The target was a Protein NO VEIN C-terminal domain-containing protein from Fusobacteriaceae. Its binding site was a mostly helical, leucine-rich surface, bordered by a loop and by charged side chains.

Target sequence: MKKKEKKGEEFERISKCLLEEYLKEELEIQKKVEIGLSIKKEHKFDFGNSDYLVECKAYDWTKGKNTPSGKISTLKETLLYFLLAPKSYKKVLVLKKSKIKNSETLLDYFIRLNRYLISDDLMFFEIDEENSTIENKSIKERE

The starting design was a helical minibinder of 68 residues: RHRRRRRRRRSEREEEDRSELRELMQELAEEALEQLESSPDDPENREELQIILEILFEMFEDYEEEEQ

A model of the two together, with the target as the first chain:
Amino acid sequence: MKKKEKKGEEFERISKCLLEEYLKEELEIQKKVEIGLSIKKEHKFDFGNSDYLVECKAYDWTKGKNTPSGKISTLKETLLYFLLAPKSYKKVLVLKKSKIKNSETLLDYFIRLNRYLISDDLMFFEIDEENSTIENKSIKERE
Amino acid sequence: RHRRRRRRRRSEREEEDRSELRELMQELAEEALEQLESSPDDPENREELQIILEILFEMFEDYEEEEQ
């Protein structure tokens, strides 16, 4: 608990800075938005403003397994929350650049495996924490 | 966060949280199906509702496997 929460908190701060510079936007921490179809409930995204909703994850491959299946499921839940949020928002998923496995980062793998769940306008960024760099991996930018 | 709170019965609270999530997912699926039937003229909205349903069905499958 404490190890992952502390690492994720650090990555969130780095991600906010890099993403704000890339997008030329100011983002609020813990952006609260009502989401749903008919029945709405308050949900808290890592960052956002009047135009953007952002979730940040510092996931990586597991040591003893190829795929972190529980974290992949959590990423799918994030896709759901983005779809339930108002269409006026641009939706952004940020992942820490993981180790390379079979010529793919974890984000590359997630996008390839779950392409059928991903709308073309969903934005993806990968942040190399060690080098403080950001890469746009959105489907539209890659094509 | 420092956590010196008394420990509760996690299994009972976890079962209540899972039951609430399951009910929410069922309600969302019903709402999405209703909107698909009543919203024929917006192909982008229909595509989004279909994706929502697919994610929900995958989450239902995961939930059923965990219950054993």

At the start, binder Ile51, Ile52, Ile55, Leu56 and Met59, on helix 2, covered a patch formed by target Leu79, Leu80, Leu83 and Leu117. On either side, binder Glu48 and Glu58 made salt bridges with target Lys87 and Lys76, respectively, while binder Leu28, on helix 1, rested against target Leu37 and Leu84. Every structure and every effect on binding described here was computed, not measured. Each design was built from, and compared with, the best one so far, called the working design.

Ile51Met, in the binder's helix 2, was predicted to be neutral for binding. Isoleucine had touched both Leu83 and Leu117 of the target, whereas methionine kept only Leu83. The position apparently tolerated a more flexible hydrophobic side chain without profiting from it, and the starting sequence remained the working design.

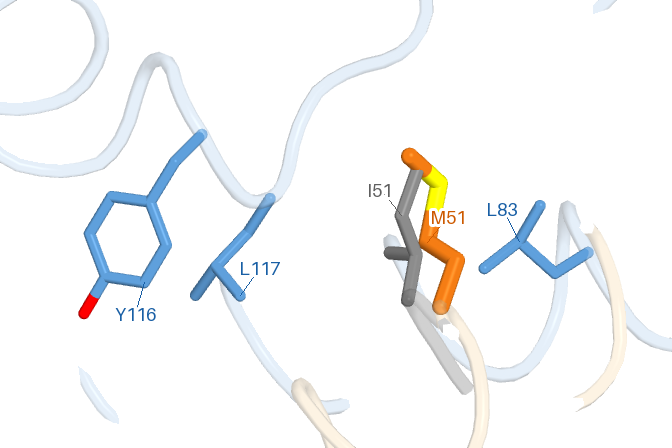
Binder Ile51Met beside target Leu83, Tyr116 and Leu117, with the old side chain in gray, the new one in orange and target residues in blue. The close-ups each come from a single predicted structure, whose polar contacts are dashed; the discussion ignores those that don't recur across predictions.

With Glu31Gly, Leu49Phe and Met59Phe together, the modelled interface was far worse than that of the working design. Binder Glu31 and Leu49 had leaned on target Leu37, and binder Met59 on target Glu77 and Leu80. The variant could not be placed reliably and was dropped. Glycine may have weakened helix 1, or the rings may have crowded the interface, but the effects could not be separated.

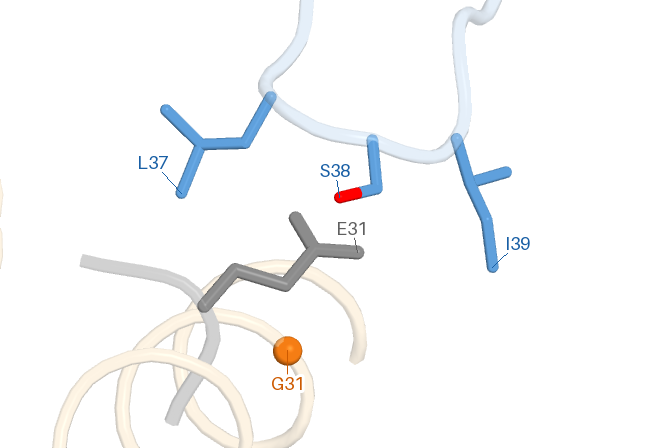
Binder Glu31Gly beside target Leu37, Ser38 and Ile39.

Modelling suggested that Asn45Tyr, Glu48Leu and Ile52Val, all in helix 2, greatly hindered recognition of the target. Binder Asn45 had only grazed target Lys87, but Glu48 had paired with that lysine, and binder Ile52 had sat against target Leu80 and Leu83. No dependable binding arrangement emerged, and the set was discarded. Losing the salt bridge and shortening a central hydrophobic side chain were both plausible causes.

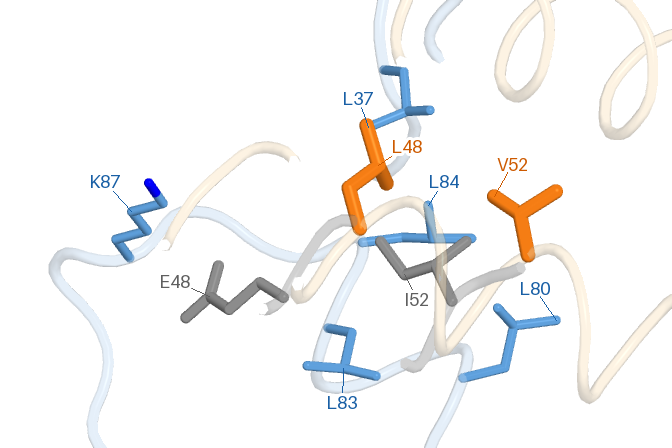
Binder Glu48Leu and Ile52Val, laid onto the earlier design's pose, with target Leu37, Leu80, Leu83, Leu84 and Lys87.

The design with Gln35Ser and Ile55Val was predicted to perform on par with the working design. Serine gave up glutamine's faint contact with target Leu37 and Ser38. Valine, one carbon smaller than isoleucine, kept target Leu80 and Leu117 but no longer reached Lys76 or Leu79. New contacts elsewhere, including binder Leu21 with target Glu77, may have compensated. Neither substitution was kept.

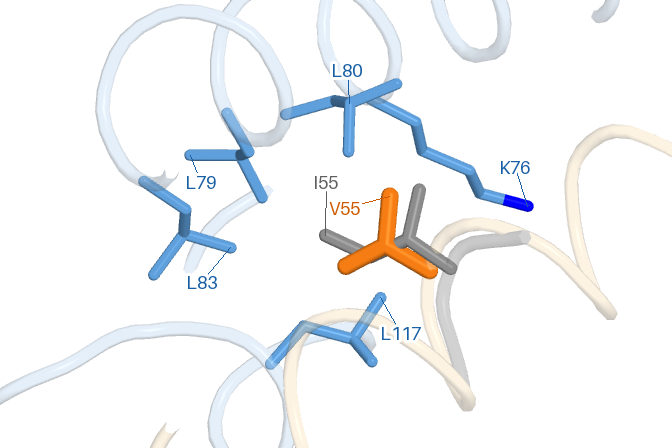
Binder Ile55Val among target Lys76, Leu79, Leu80, Leu83 and Leu117.

The Leu24Phe substitution in helix 1 boosted predicted affinity for the target. Leucine had made no lasting contact, whereas the larger ring reached target Lys41. An aromatic face can lie against the long hydrocarbon stem of a lysine, which probably outweighed the contact lost between binder Met59 and target Leu80. Phe24 entered the working design.

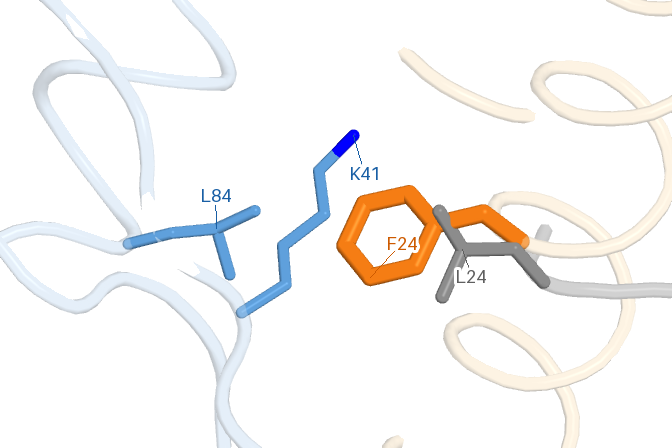
Binder Leu24Phe beside target Lys41 and Leu84.

Ile55Phe, in the middle of the helix 2 binding face, was computed to be unfavorable for binding. The ring retained target Lys76, Leu79, Leu80 and Leu117 and added Leu83, but binder Ile52 lost its hold on target Leu80. Although helix 1 also gained contacts, the extra bulk seemed to disturb the central fit, so Ile55 stayed.

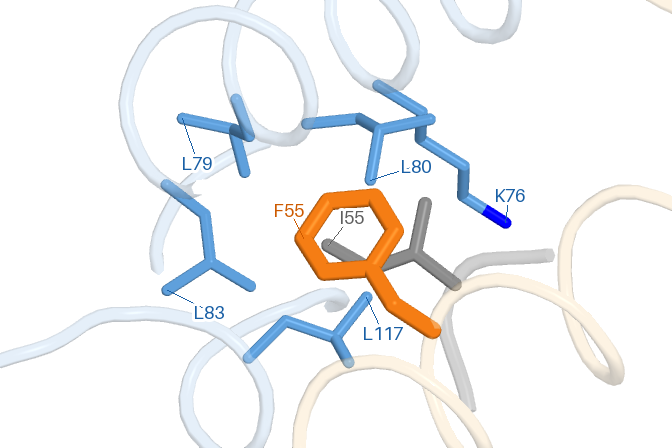
Binder Ile55Phe among target Lys76, Leu79, Leu80, Leu83 and Leu117.

For Glu44Met, the predicted interface was about as good as that of the working design. Neither side chain engaged the target steadily from this early part of helix 2, so the added hydrophobic surface presumably had nothing to cover. Binder Leu56 lost contact with target Leu80 at no evident cost. The substitution was not carried forward.

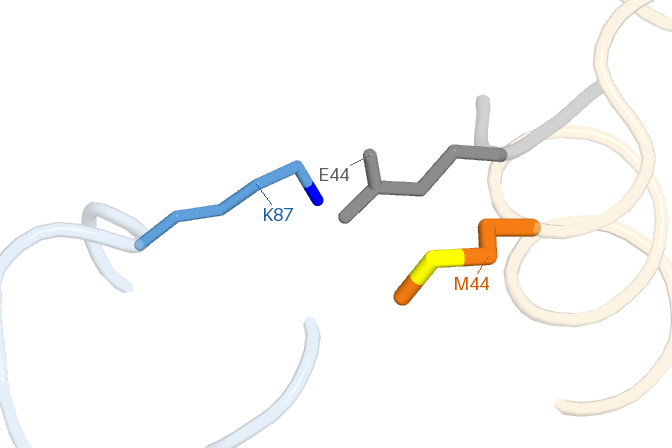
Binder Glu44Met shown with target Lys87.

The calculations indicated that Phe24Ile with Ile51Arg hindered recognition of the target. Isoleucine at binder position 24 lost the ring's contact with target Lys41. Arginine at 51 kept target Leu117 and traded Leu83 for Ser119, bringing a charge to the edge of the hydrophobic patch. Binder Glu31 also lost a hydrogen bond to the backbone of target Ile39. Either substitution could have been responsible, and both were dropped.

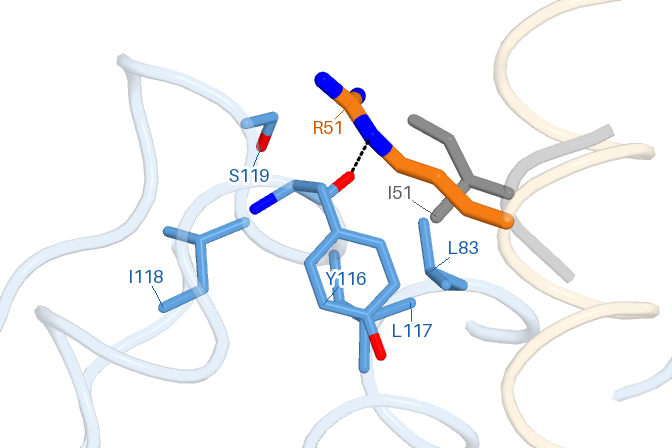
Binder Ile51Arg beside target Leu83, Tyr116, Leu117, Ile118 and Ser119.

Against the target, the Ile52Lys variant was predicted to perform far worse than the working design. Isoleucine had lain against target Leu80 and Leu83, and lysine reached Leu37 and Leu84 as well. Despite the wider contact, this put a charged group among leucines that could neither pair with it nor replace its water, the likely source of the penalty. Ile52 was retained.

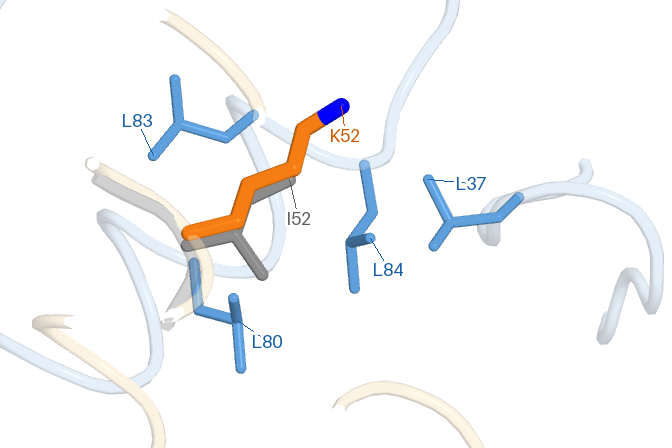
Binder Ile52Lys among target Leu37, Leu80, Leu83 and Leu84.

Ile51Leu and Glu66Leu, both in helix 2, together raised the expected affinity. Leucine at 51 touched target Leu83 and Leu117 just as isoleucine had, and position 66 made no steady contact before or after. Elsewhere, binder Glu58 gained target Leu117 and binder Met59 gained target Lys76. The helix may have settled more snugly, though neither substitution could be credited alone. Both joined the working design.

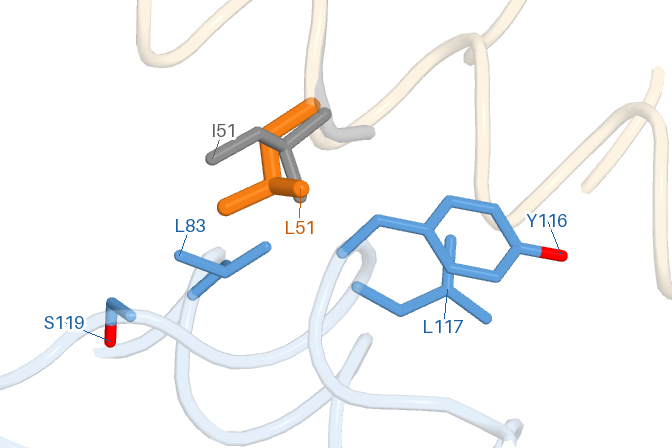
Binder Ile51Leu beside target Leu83, Tyr116, Leu117 and Ser119.

Glu58Ala, in helix 2, was predicted to be favorable for binding. Glutamate had formed a salt bridge with target Lys76, hydrogen bonded to Tyr116 and pressed against Tyr116 and Leu117, whereas alanine only brushed these residues. The contacts alone did not explain the gain. Perhaps partly burying a carboxylate had cost more than its bonds repaid, or alanine steadied the helix. Ala58 was carried forward.

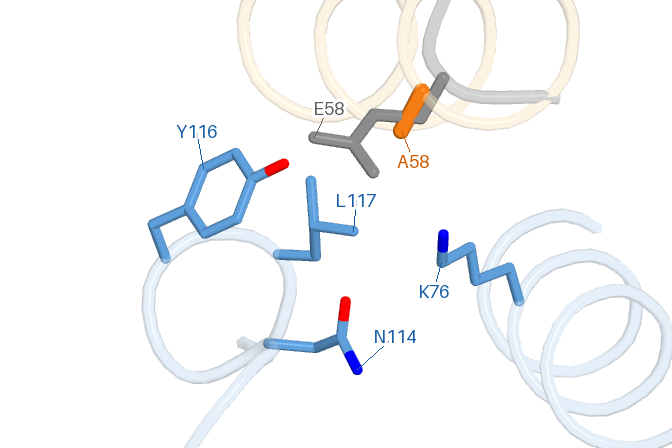
Binder Glu58Ala beside target Lys76, Asn114, Tyr116 and Leu117.

With Glu31Tyr and Leu49Phe, the modelled interface was roughly equal to that of the working design. Tyrosine exchanged glutamate's hydrogen bond to the backbone of target Ile39 for packing against Leu37 and Ser38, while phenylalanine kept leucine's contact with target Leu37. This loop seemed to accommodate rings, making Leu49Phe a less likely sole cause of the earlier loss with Glu31Gly and Met59Phe. The working design was unchanged.

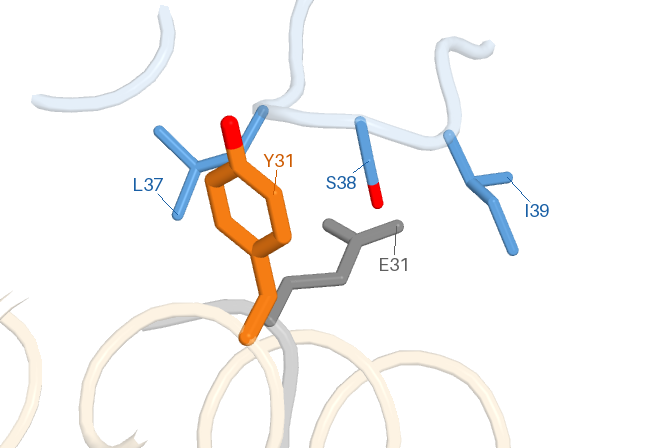
Binder Glu31Tyr beside target Leu37, Ser38 and Ile39.

Modelling suggested that Glu27Asp and Ala32Arg, both in helix 1, severely impaired recognition of the target. The shorter aspartate lost a glancing contact with target Ile39. Arginine pressed on target Leu37, which alanine had scarcely reached, while binder Leu49 lost that leucine and binder Gln35 lost its hydrogen bond to target Ser38. A long, charged side chain may have disrupted packing around the loop, but it was not tested alone. Both were rejected.

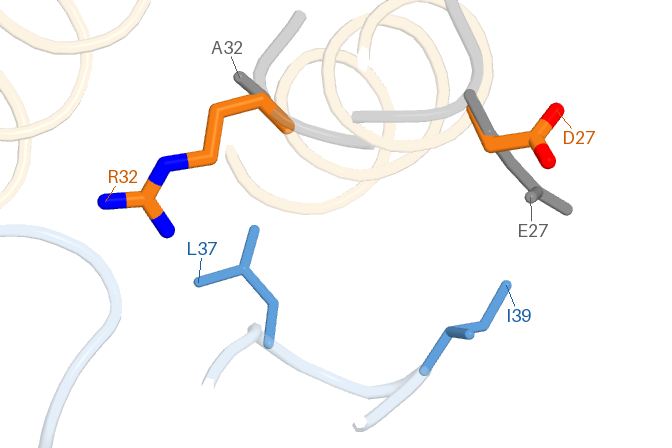
Binder Ala32Arg and Glu27Asp beside target Leu37 and Ile39.

The design carrying Glu27Gln and Leu56Arg fared worse than the working design in the predictions. Glutamine made fuller contact with target Ile39 than glutamate had, but arginine gave up leucine's contact with target Leu80 and found no steady partner. Losing hydrophobic cover over the central patch seemed the likelier cause, although the pairing left this open. Neither was adopted.

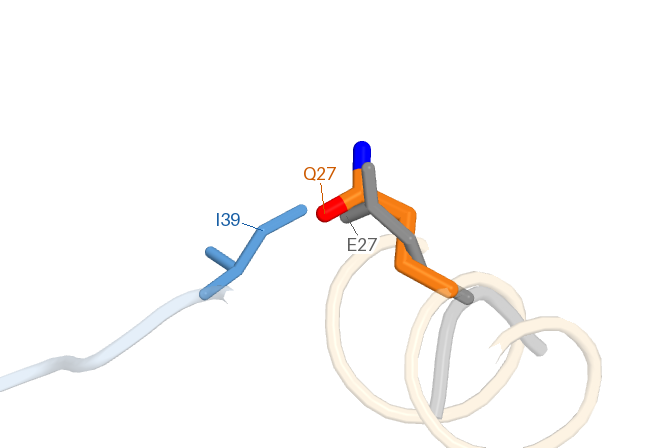
Binder Glu27Gln beside target Ile39.

The Glu31Gln substitution left predicted affinity essentially unchanged. Glutamine preserved the hydrogen bond to the backbone of target Ile39, added one to that of Ser38, and shifted its packing from Ile39 to Leu37 and Ser38. An amide can both donate and accept hydrogen bonds, which suits exposed backbone, but binder Leu28 lost target Leu80, possibly offsetting any gain. Glu31 stayed.

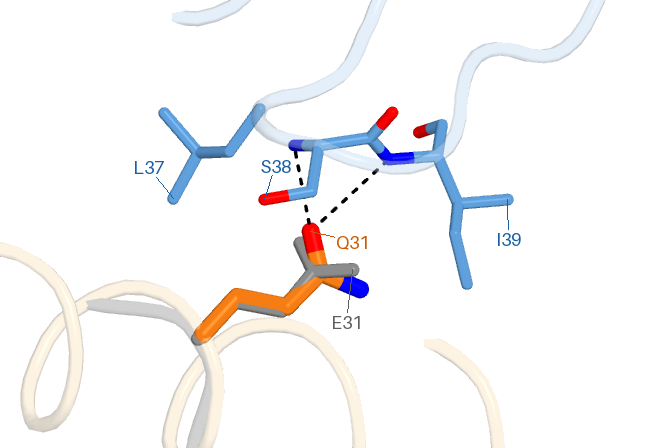
Binder Glu31Gln beside target Leu37, Ser38 and Ile39.

The combination of Asp17His, Leu21Met and Met59Ile was computed to be favorable for binding. Aspartate had made no stable contact, whereas histidine lay against target Glu77 and hydrogen bonded to it. Methionine kept leucine's contact with target Glu77 and added Tyr81, and isoleucine at 59 retained target Lys76 and Glu77. Binder Asp62, Tyr63 and Leu66 gained contacts too. Replacing an acid with a hydrogen bond donor near a target glutamate plausibly helped, but the credit belonged to the set, and all three entered the working design.

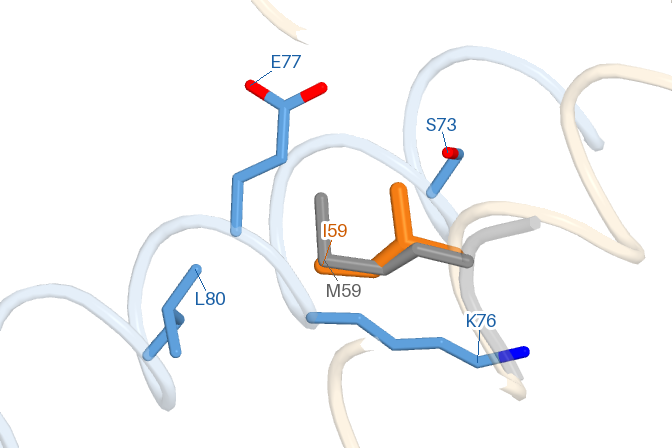
Binder Met59Ile beside target Ser73, Lys76, Glu77 and Leu80.

For Glu31Gln paired with Glu54Ala, the predicted interface was about level with that of the working design. Glutamine again bonded to the backbone of target Ser38 as well as Ile39. Binder Glu54 had only skimmed target Tyr116 and Leu117, and alanine still skimmed Leu117. Neither negative charge appeared essential, and neither substitution was kept.

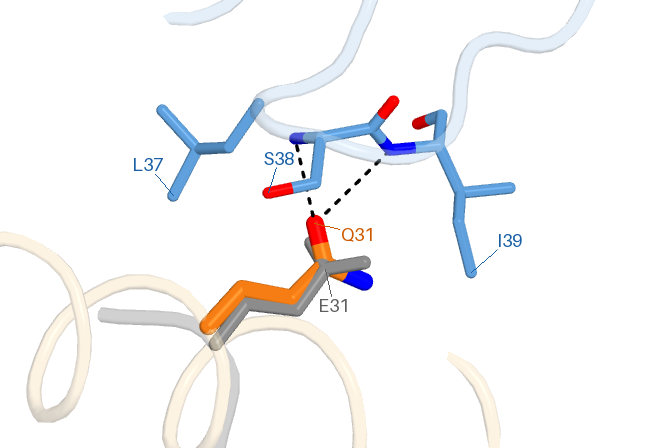
Binder Glu31Gln shown with target Leu37, Ser38 and Ile39.

The calculations suggested that Ile55Met weakened recognition of the target. Methionine kept target Leu79, Leu80 and Leu117 and, like phenylalanine before it, extended to Leu83. Helix 1 gained contacts with target Lys41, but binder His17 and Met21 lost their hydrogen bond and packing, respectively, with target Glu77. A longer side chain at 55 probably altered how the binder sat, so isoleucine remained.

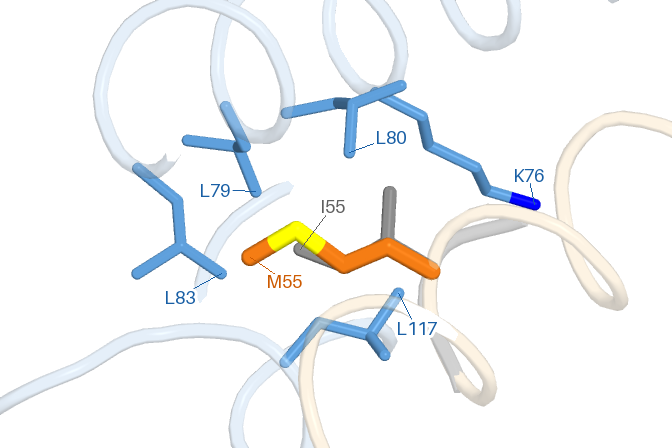
Binder Ile55Met among target Lys76, Leu79, Leu80, Leu83 and Leu117.

The best design overall carried Asp17His, Leu21Met, Leu24Phe, Ile51Leu, Glu58Ala, Met59Ile and Glu66Leu. It was predicted to bind far better than the start, and its interface was modelled with confidence.

Final sequence: RHRRRRRRRRSEREEEHRSEMREFMQELAEEALEQLESSPDDPENREELQLILEILFAIFEDYEELEQ

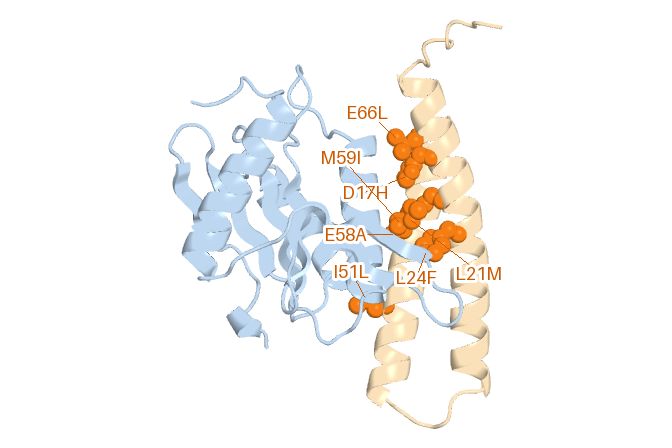
The whole final complex, with the target in pale blue, the binder in pale orange and side chains that differ from the start as orange spheres.

Against this target, the predictions favored a core of medium-sized aliphatic side chains. Binder Leu28, Leu49, Leu51, Ile52, Ile55 and Leu56 together covered target Leu37, Leu79, Leu80, Leu83, Leu84 and Leu117. Binder position 55 suited a compact, branched residue, with isoleucine retained and valine tolerated in a paired design. Beside the core, the individually supported gains were an aromatic ring at binder position 24, against target Lys41, and alanine in place of glutamate at 58.

At the rim, the favored design surrounded target Glu77 with binder His17, Met21, Ile59 and Tyr63, mixing hydrogen bond donors with hydrophobic packing, and paired binder Glu48 and Asp62 with target Lys87 and Lys76. Binder position 31, facing the target loop, accepted glutamate, glutamine or, alongside Phe49, tyrosine.

The predictions argued most directly against a buried lysine at binder position 52 and longer side chains at 55, even though these touched more of the target. Arginine at 32, 51 or 56, glycine at 31 and loss of the acid at 48 also warranted caution, although each appeared only in company with other substitutions in designs predicted to bind less well.